Side-chain swaps in a minibinder against Acin_1163

The target was the UPF0735 ACT domain-containing protein Acin_1163, from Bacillota.

Target sequence: MTNEKKSEFYLVREEILPEAIKKTIMVKEILKRGKLKTVNEAVAKVGLSRSAYYKYKDYVFPFYDASREKVITISLLLEHKPGVLSSVLNTIAADGGSVITINQCVPLQGVANTTISVETKFLTIDMEALLDKVRLIEGVKRLDVLGQVD

Starting binder sequence: GPLTDEEIAAEKQRFEDIVQEDFESFVENARRRAGDDADRLRPTLVIEFSVEDGRLTPSVSFSVTR

Folding the sequences together gives this model.
Amino acid sequence: MTNEKKSEFYLVREEILPEAIKKTIMVKEILKRGKLKTVNEAVAKVGLSRSAYYKYKDYVFPFYDASREKVITISLLLEHKPGVLSSVLNTIAADGGSVITINQCVPLQGVANTTISVETKFLTIDMEALLDKVRLIEGVKRLDVLGQVD
Amino acid sequence: GPLTDEEIAAEKQRFEDIVQEDFESFVENARRRAGDDADRLRPTLVIEFSVEDGRLTPSVSFSVTR
Repeated sequence: MTNEKKSEFYLVREEILPEAIKKTIMVKEILKRGKLKTVNEAVAKVGLSRSAYYKYKDYVFPFYDASREKVITISLLLEHKPGVLSSVLNTIAADGGSVITINQCVPLQGVANTTISVETKFLTIDMEALLDKVRLIEGVKRLDVLGQVD
Repeated sequence: GPLTDEEIAAEKQRFEDIVQEDFESFVENARRRAGDDADRLRPTLVIEFSVEDGRLTPSVSFSVTR
């Protein structure tokens, strides 16, 4: 049999999860939102046994809970010419970033002040590694992080 | 120096052409990430131009909602 790896995490699509696992996640969300304050109330509402909840609670997490509310806002100074912004967008998307908004102001001089908000929920690499990739794209003159919402 | 009306019109068109390509890439990336929900997305493009003293300052906003 394969060796157990206690520190390893795997991503699994919801559609194949056992019901007890899905219900465990639902209980965690209910308790997090605070309308029901006790485990007994939350498991009863969901239809999960208390023992099953404690069996699974520390082993299963909503994926979005790890990074769902984390939105970064970055400021870019870009050459405003074909392909530059698209290269930034494609680089971010390739590593799982989701660009939600773009605001760009382009003075006549061919340089654009660009602010983008990126949802990092599904990011597959370290944030600084992603930002370093973006900094290296031809036409990116400057990149600053303006803020982060946890 | 200050741009003529013809130069301003040409620059607006050049900006719009670039923005259109960038917006298409933005929408494509958003649709790819949304998967089965792609048809529910509401992409929005807003372009604004400010002209002061013969200087053209374009601005653009891309956003997507569900």

All structures and binding effects described here came from computation rather than measurement.

1. The first variant changed the starting binder's arginine 33 to tyrosine. Arg33, on the helix, hydrogen-bonded to the target's Gly96 backbone and to Ser98, against which it also rested. The prediction was that this binder may well bind less avidly, so the start remained the parent, the design on which the next swap was made. No reliable bound structure emerged. A rigid ring probably could not reproduce the flexible arginine's polar contacts.

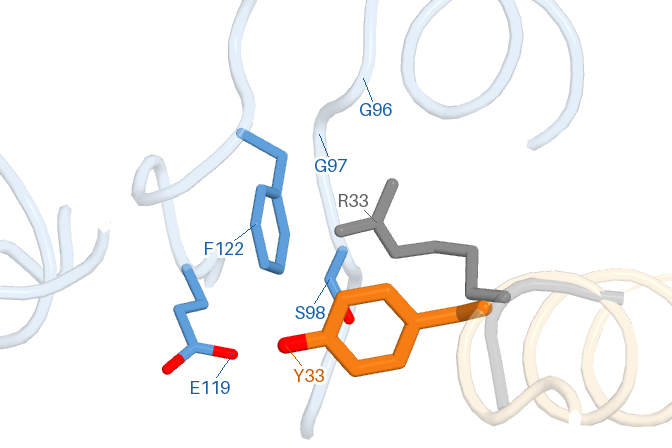
Arginine 33 to tyrosine, overlaid on the parent's pose, with the old side chain gray, the new one orange, and target residues including Gly96 and Ser98 blue. Only one of the repeated predictions is pictured each time, with dashes for its possible hydrogen bonds; the text goes by what most predictions agree on, which may be fewer bonds.

2. Isoleucine 18 to tryptophan was paired with valine 60 to tyrosine. Ile18, on the helix, lay against the target's His80, Lys81 and Pro82 loop, while Val60, on the second strand, touched target Gln104 and shared a backbone hydrogen bond with it. This variant was a weaker predicted binder than the parent and was dropped. It could not be placed with confidence. Either large ring might have crowded the interface.

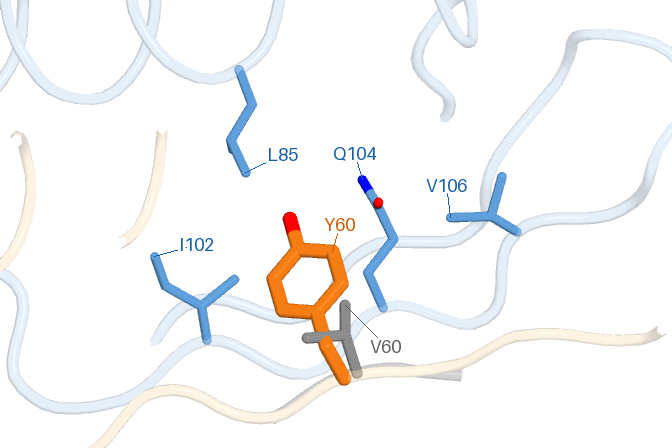
Valine 60 to tyrosine, with target Leu85, Ile102, Gln104 and Val106.

3. Isoleucine 18 to tyrosine came with phenylalanine 62 to valine. Ile18 touched the target's His80 loop, and Phe62, on the second strand, met target Ile102 through both packing and a backbone hydrogen bond. Modelled binding moved downward, and the parent was kept. The bound arrangement was uncertain, leaving added bulk at 18 and lost hydrophobic surface at 62 as possible causes.

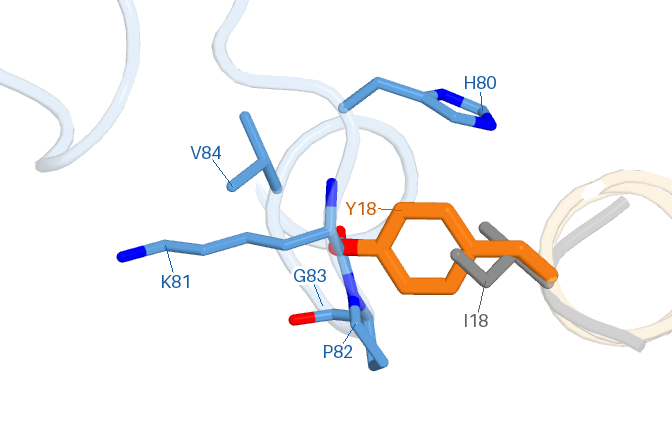
Isoleucine 18 to tyrosine, overlaid on the parent's pose beside target His80 through Val84.

4. Phenylalanine 26 to arginine was combined with proline 58 to isoleucine. From the helix, Phe26 pressed against target Val99, Ile100 and Ile102. Pro58, on the second strand, touched target Val106 and paired with its backbone. The predicted effect was to reduce binding, and neither swap was retained. No dependable complex was obtained. Placing a charge among hydrophobic residues was plausibly costly, though the strand swap may have contributed.

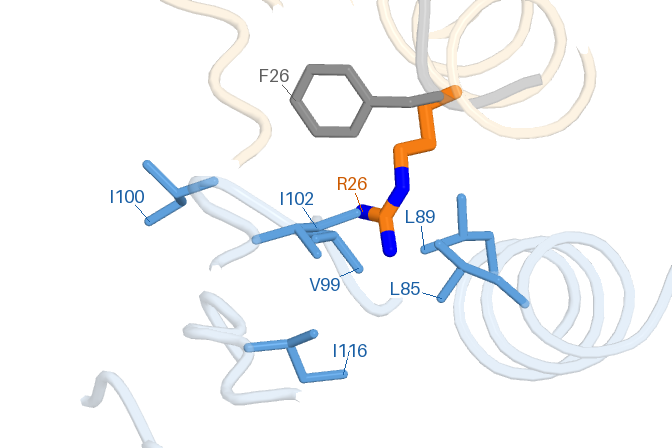
Phenylalanine 26 to arginine, overlaid on the parent's pose near target Leu89, Val99, Ile100 and Ile102.

5. Phenylalanine 26 to methionine and arginine 33 to glutamine altered the helix's contacts with the target's Val99, Ile100 and Ile102 patch and with its Gly96 and Ser98, respectively. With both, the binder was expected to bind less avidly, and the parent stood. The model settled on no convincing placement. Each swap kept some of the old chemistry, hydrophobic at 26 and polar at 33, and this pair alone could not show which fell short.

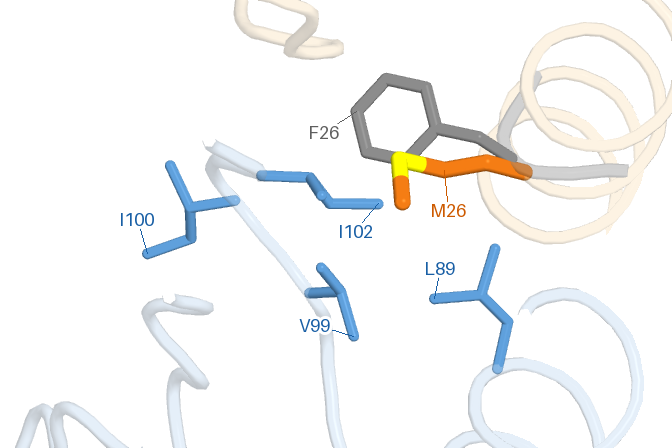
Phenylalanine 26 to methionine, overlaid on the parent's pose near target Leu89, Val99, Ile100 and Ile102.

6. Serine 25 to threonine changed a helix residue that only grazed target Ser86, Leu89 and Asn90. This variant was a far stronger predicted binder and became the parent. Thr25 hydrogen-bonded to Ser86 and nestled against Ser86 and Leu89, while the binder's Asp22 gained a hydrogen bond to the Ser86 backbone. Threonine keeps the hydroxyl and adds a methyl group, which likely suited this partly polar, partly hydrophobic face of the target helix.

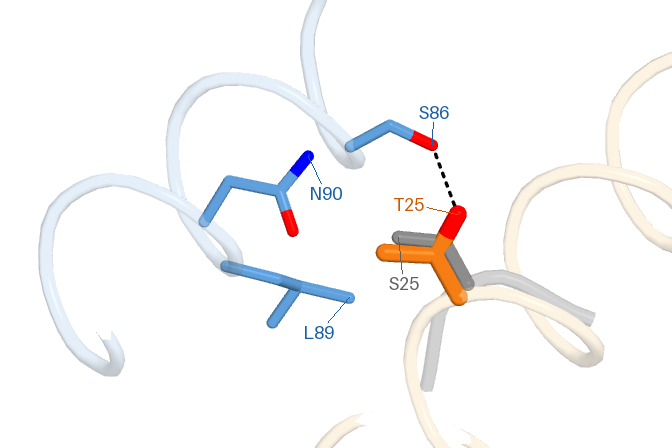
Serine 25 to threonine, with target Ser86, Leu89 and Asn90.

7. Valine 60 to alanine shortened the strand residue that leaned on target Gln104 and bonded to its backbone. Per the model, binding moved sharply upward, and the swap was carried forward. Ala60 kept the backbone hydrogen bond but gave up the packing. Since no new contact explained the gain, one inference is that the branched valine had been too bulky for the two strands to settle together comfortably.

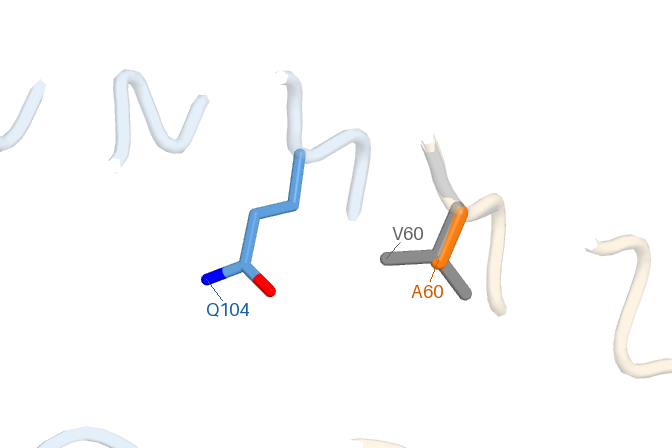
Valine 60 to alanine, with target Gln104.

8. Serine 63 to threonine added a methyl group on the second strand, where Ser63 brushed target Ile100 and Thr101. The swap did essentially nothing to predicted binding and was not kept. Thr63 made the same faint contacts, although the binder's Val64 now rested on Ile100. The side chain at 63 seemed too peripheral for a small addition to matter.

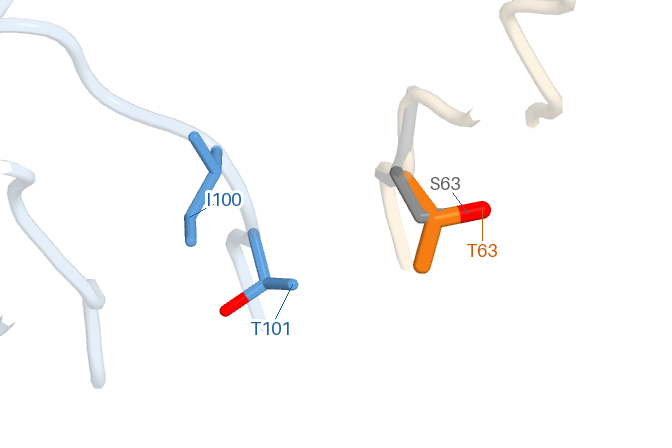
Serine 63 to threonine, with target Ile100 and Thr101.

9. Isoleucine 18 to valine and arginine 33 to alanine shortened two helix side chains. In this parent, Ile18 covered target His80, Lys81 and Pro82, and Arg33 hydrogen-bonded to target Ser98. The model suggested that the binder may well bind far less avidly, so both swaps were discarded. Val18 had no stable contact, and Ala33 touched target Leu89 instead of bonding to Ser98. Hydrogen bonds from binder Arg14 and Asp22 to the backbones of target His80 and Ser86 also vanished, suggesting that the helix had shifted, though neither swap could be singled out.

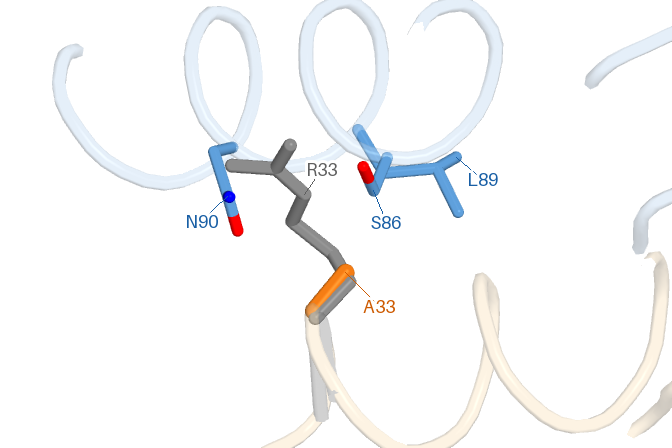
Arginine 33 to alanine, with the parent overlaid on the variant's pose near target Ser86, Leu89 and Asn90.

10. Serine 50 to aspartate put a negative charge on the first strand, where Ser50 had no lasting contact with the target. This variant was no different from the parent in computed binding and was set aside. Asp50 was equally disengaged, so its charge presumably had little to act on.

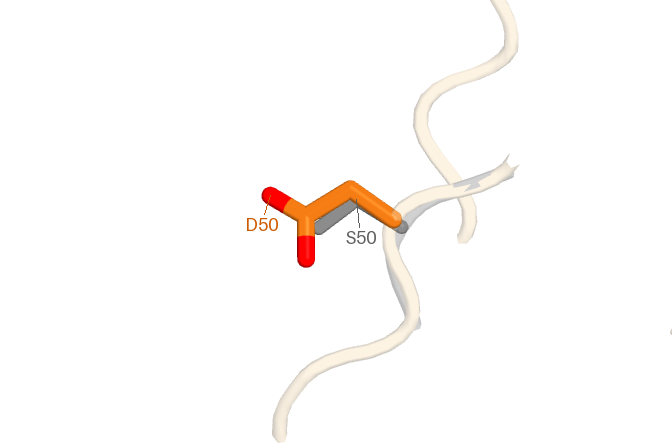
Serine 50 to aspartate, with no target residue near enough to draw.

11. Valine 19 to alanine was made together with glutamate 21 to alanine, both on the helix. Val19 skimmed target His80 and Gln104, and Glu21 lightly touched target Ser86. Predicted binding moved upward, and the double variant became the parent. Ala19 made no persistent contact and Ala21 still only grazed Ser86, so the contacts did not explain the gain. Alanine favors helices and may have steadied this one, but the credit belonged to the pair.

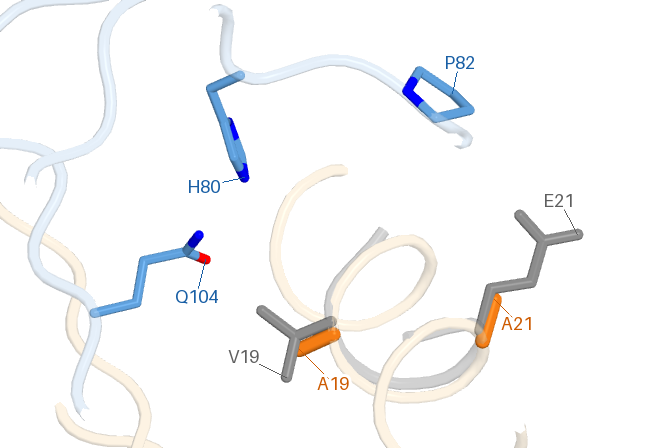
Valine 19 to alanine and glutamate 21 to alanine, with target His80, Pro82 and Gln104.

12. Asparagine 29 to phenylalanine replaced a helix residue that hydrogen-bonded to target Asn90 and sat against target Ala93. Its computed effect was to reduce binding, and the parent stayed. Phe29 lay across Leu89, Asn90 and Ala93 of the target, but the hydrogen bond was gone. Broader packing apparently did not repay the loss of a matched polar partner.

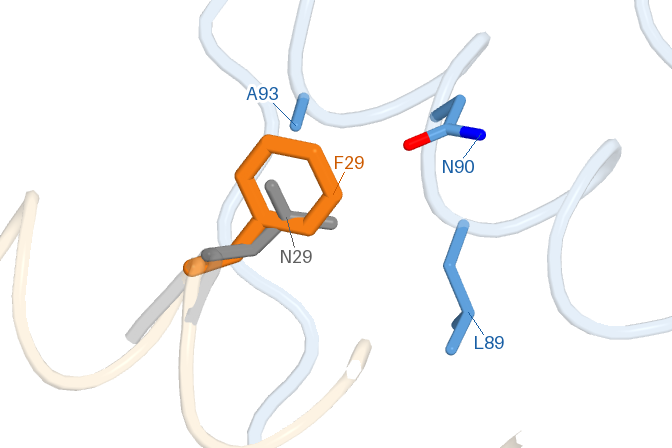
Asparagine 29 to phenylalanine, with target Leu89, Asn90 and Ala93.

13. Asparagine 29 to lysine put a long, charged side chain at the same site, beside target Asn90 and Ala93. With it, the binder was predicted to bind far less avidly, and Asn29 was retained. There was no trustworthy bound structure to inspect. Taken with the phenylalanine result, this suggested that the site preferred a compact, neutral amide.

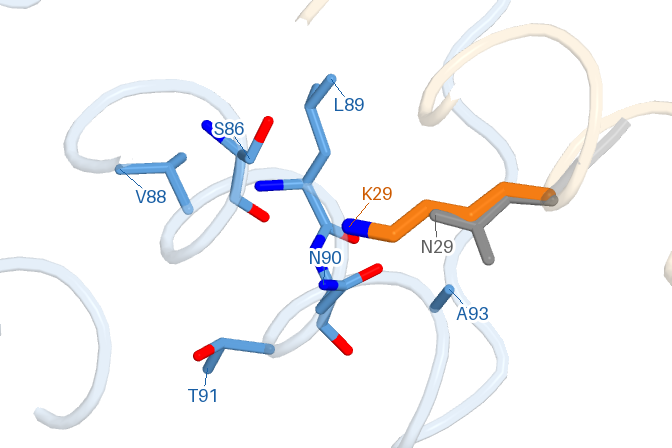
Asparagine 29 to lysine, overlaid on the parent's pose near target Ser86, Leu89, Asn90 and Ala93.

14. Serine 50 to alanine removed the hydroxyl from a first-strand residue with no regular target partner. The variant matched the parent in predicted binding and was not adopted. Ala50 found no partner either, which, as with aspartate, fit a position outside the interface.

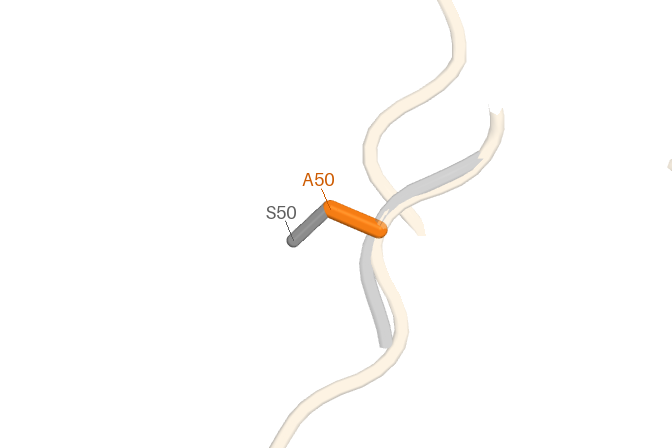
Serine 50 to alanine, with no target residue within drawing distance.

15. Isoleucine 18 to proline accompanied proline 58 to tyrosine. Ile18 rested on the target's His80 to Pro82 loop, and Pro58 touched target Val106 and paired with its backbone. Modelled binding moved steeply downward, and the pair was rejected. Tyr58 preserved both Val106 interactions, whereas Pro18 lost hold of the loop, and binder Arg14 and Asp22 again lost their bonds to the target backbone. Proline tends to disrupt helices, making position 18 the likelier cause, although it was not tested alone.

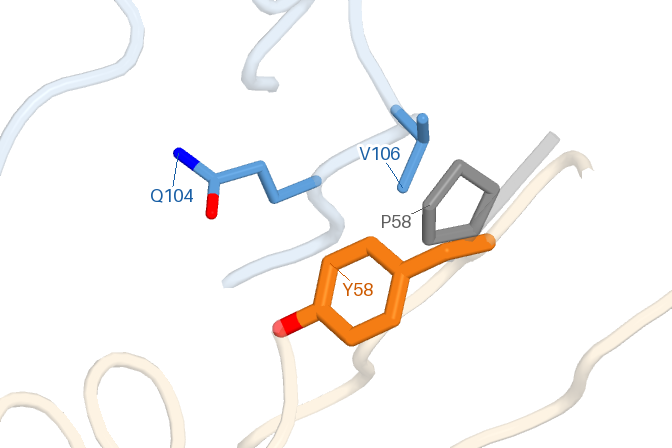
Proline 58 to tyrosine, with target Gln104 and Val106.

16. Arginine 33 to glutamine was now made alone, at the helix position that hydrogen-bonded to target Ser98. It did essentially nothing to computed binding, so Arg33 stayed. Gln33 bonded to and packed against Ser98, and also bonded to the target's Gly97 backbone. Hydrogen bonding therefore seemed to matter more here than charge. This cast suspicion on the methionine in variant 5, though that variant had a different parent.

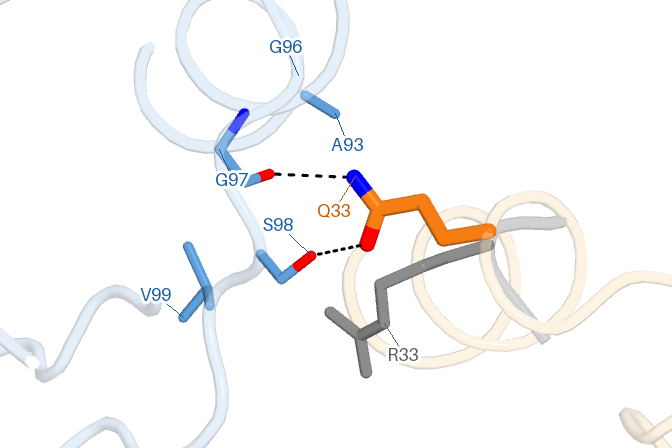
Arginine 33 to glutamine, with target Ala93 and Gly96 through Val99.

17. Threonine 57 to serine removed a methyl group from a second-strand residue that skirted target Cys105, Val106 and Pro107. By prediction, the binder may well bind just as before, and the parent was unchanged. Ser57 brushed only Val106, so the other glancing contacts had probably contributed little.

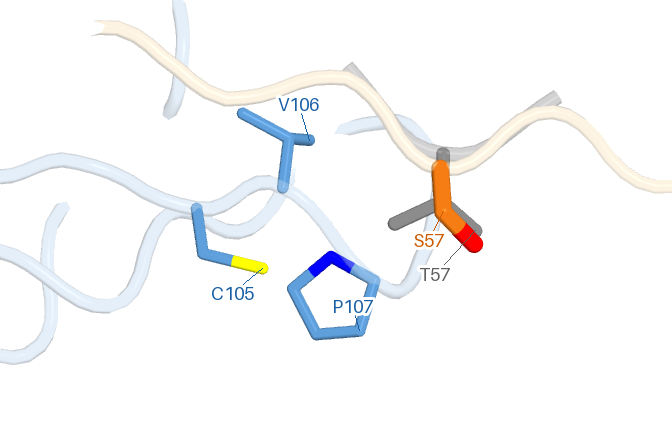
Threonine 57 to serine, with target Cys105, Val106 and Pro107.

18. Leucine 56 to phenylalanine enlarged a second-strand residue in marginal contact with target Val106. This variant was about equal to the parent in modelled binding and was not taken forward. Phe56 formed no stable contact, so the ring apparently added nothing useful at the edge of the interface.

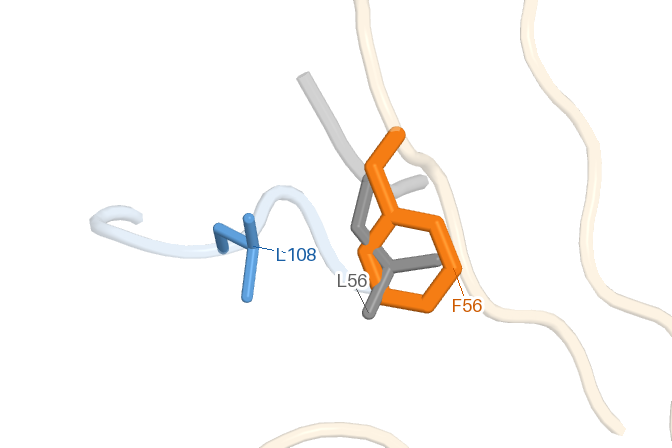
Leucine 56 to phenylalanine, with target Leu108.

The best design overall was variant 11, which carried valine 19 to alanine, glutamate 21 to alanine, serine 25 to threonine and valine 60 to alanine. It was predicted to bind far better than the start, with a confidently modelled interface.

Final binder sequence: GPLTDEEIAAEKQRFEDIAQADFETFVENARRRAGDDADRLRPTLVIEFSVEDGRLTPSASFSVTR

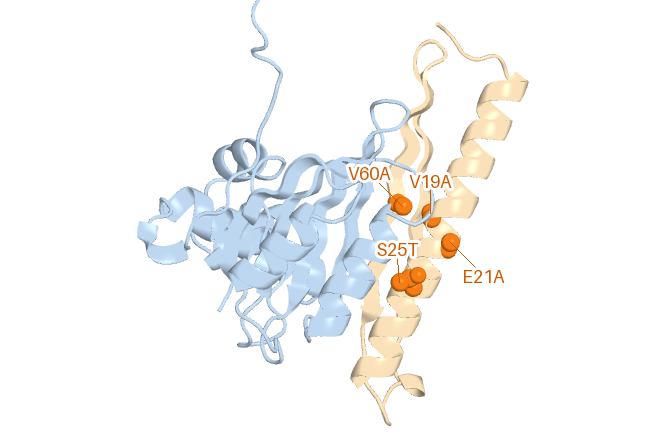
The whole final complex, with the target pale blue, the binder pale orange and the side chains that differ from the start as orange spheres.

Overall, the predictions favored a binder that held this target with a strand and a helix. On the strand, binder Pro58, Ala60 and Phe62 paired with the backbones of target Val106, Gln104 and Ile102, while binder Ser59 touched target Cys105 and binder Ser61 hydrogen-bonded to target Asn103. A small side chain was preferred at 60, even at the cost of some packing.

On the helix, the favored design set Phe15 and Ile18 against the target's His80 loop and Phe26 against its Val99, Ile100 and Ile102. Polar binder residues surrounded these hydrophobic contacts: Glu11 and Arg14 reached target Gln109 and His80, Asp22 and Thr25 bonded to target Ser86, and Asn29 bonded to target Asn90. Position 25 did best with both a hydroxyl and a methyl group, 29 with a short amide, and 33 with a flexible hydrogen-bonding side chain, arginine or glutamine, for target Ser98. Alanines at 19 and 21 helped as a pair.

The predictions argued against phenylalanine or lysine at binder position 29 and tyrosine at 33. Every variant that replaced Ile18, Phe26, Pro58 or Phe62 also fared worse, though always with a second swap present. The swaps tried at 50, 56, 57 and 63 left predicted binding about where it was.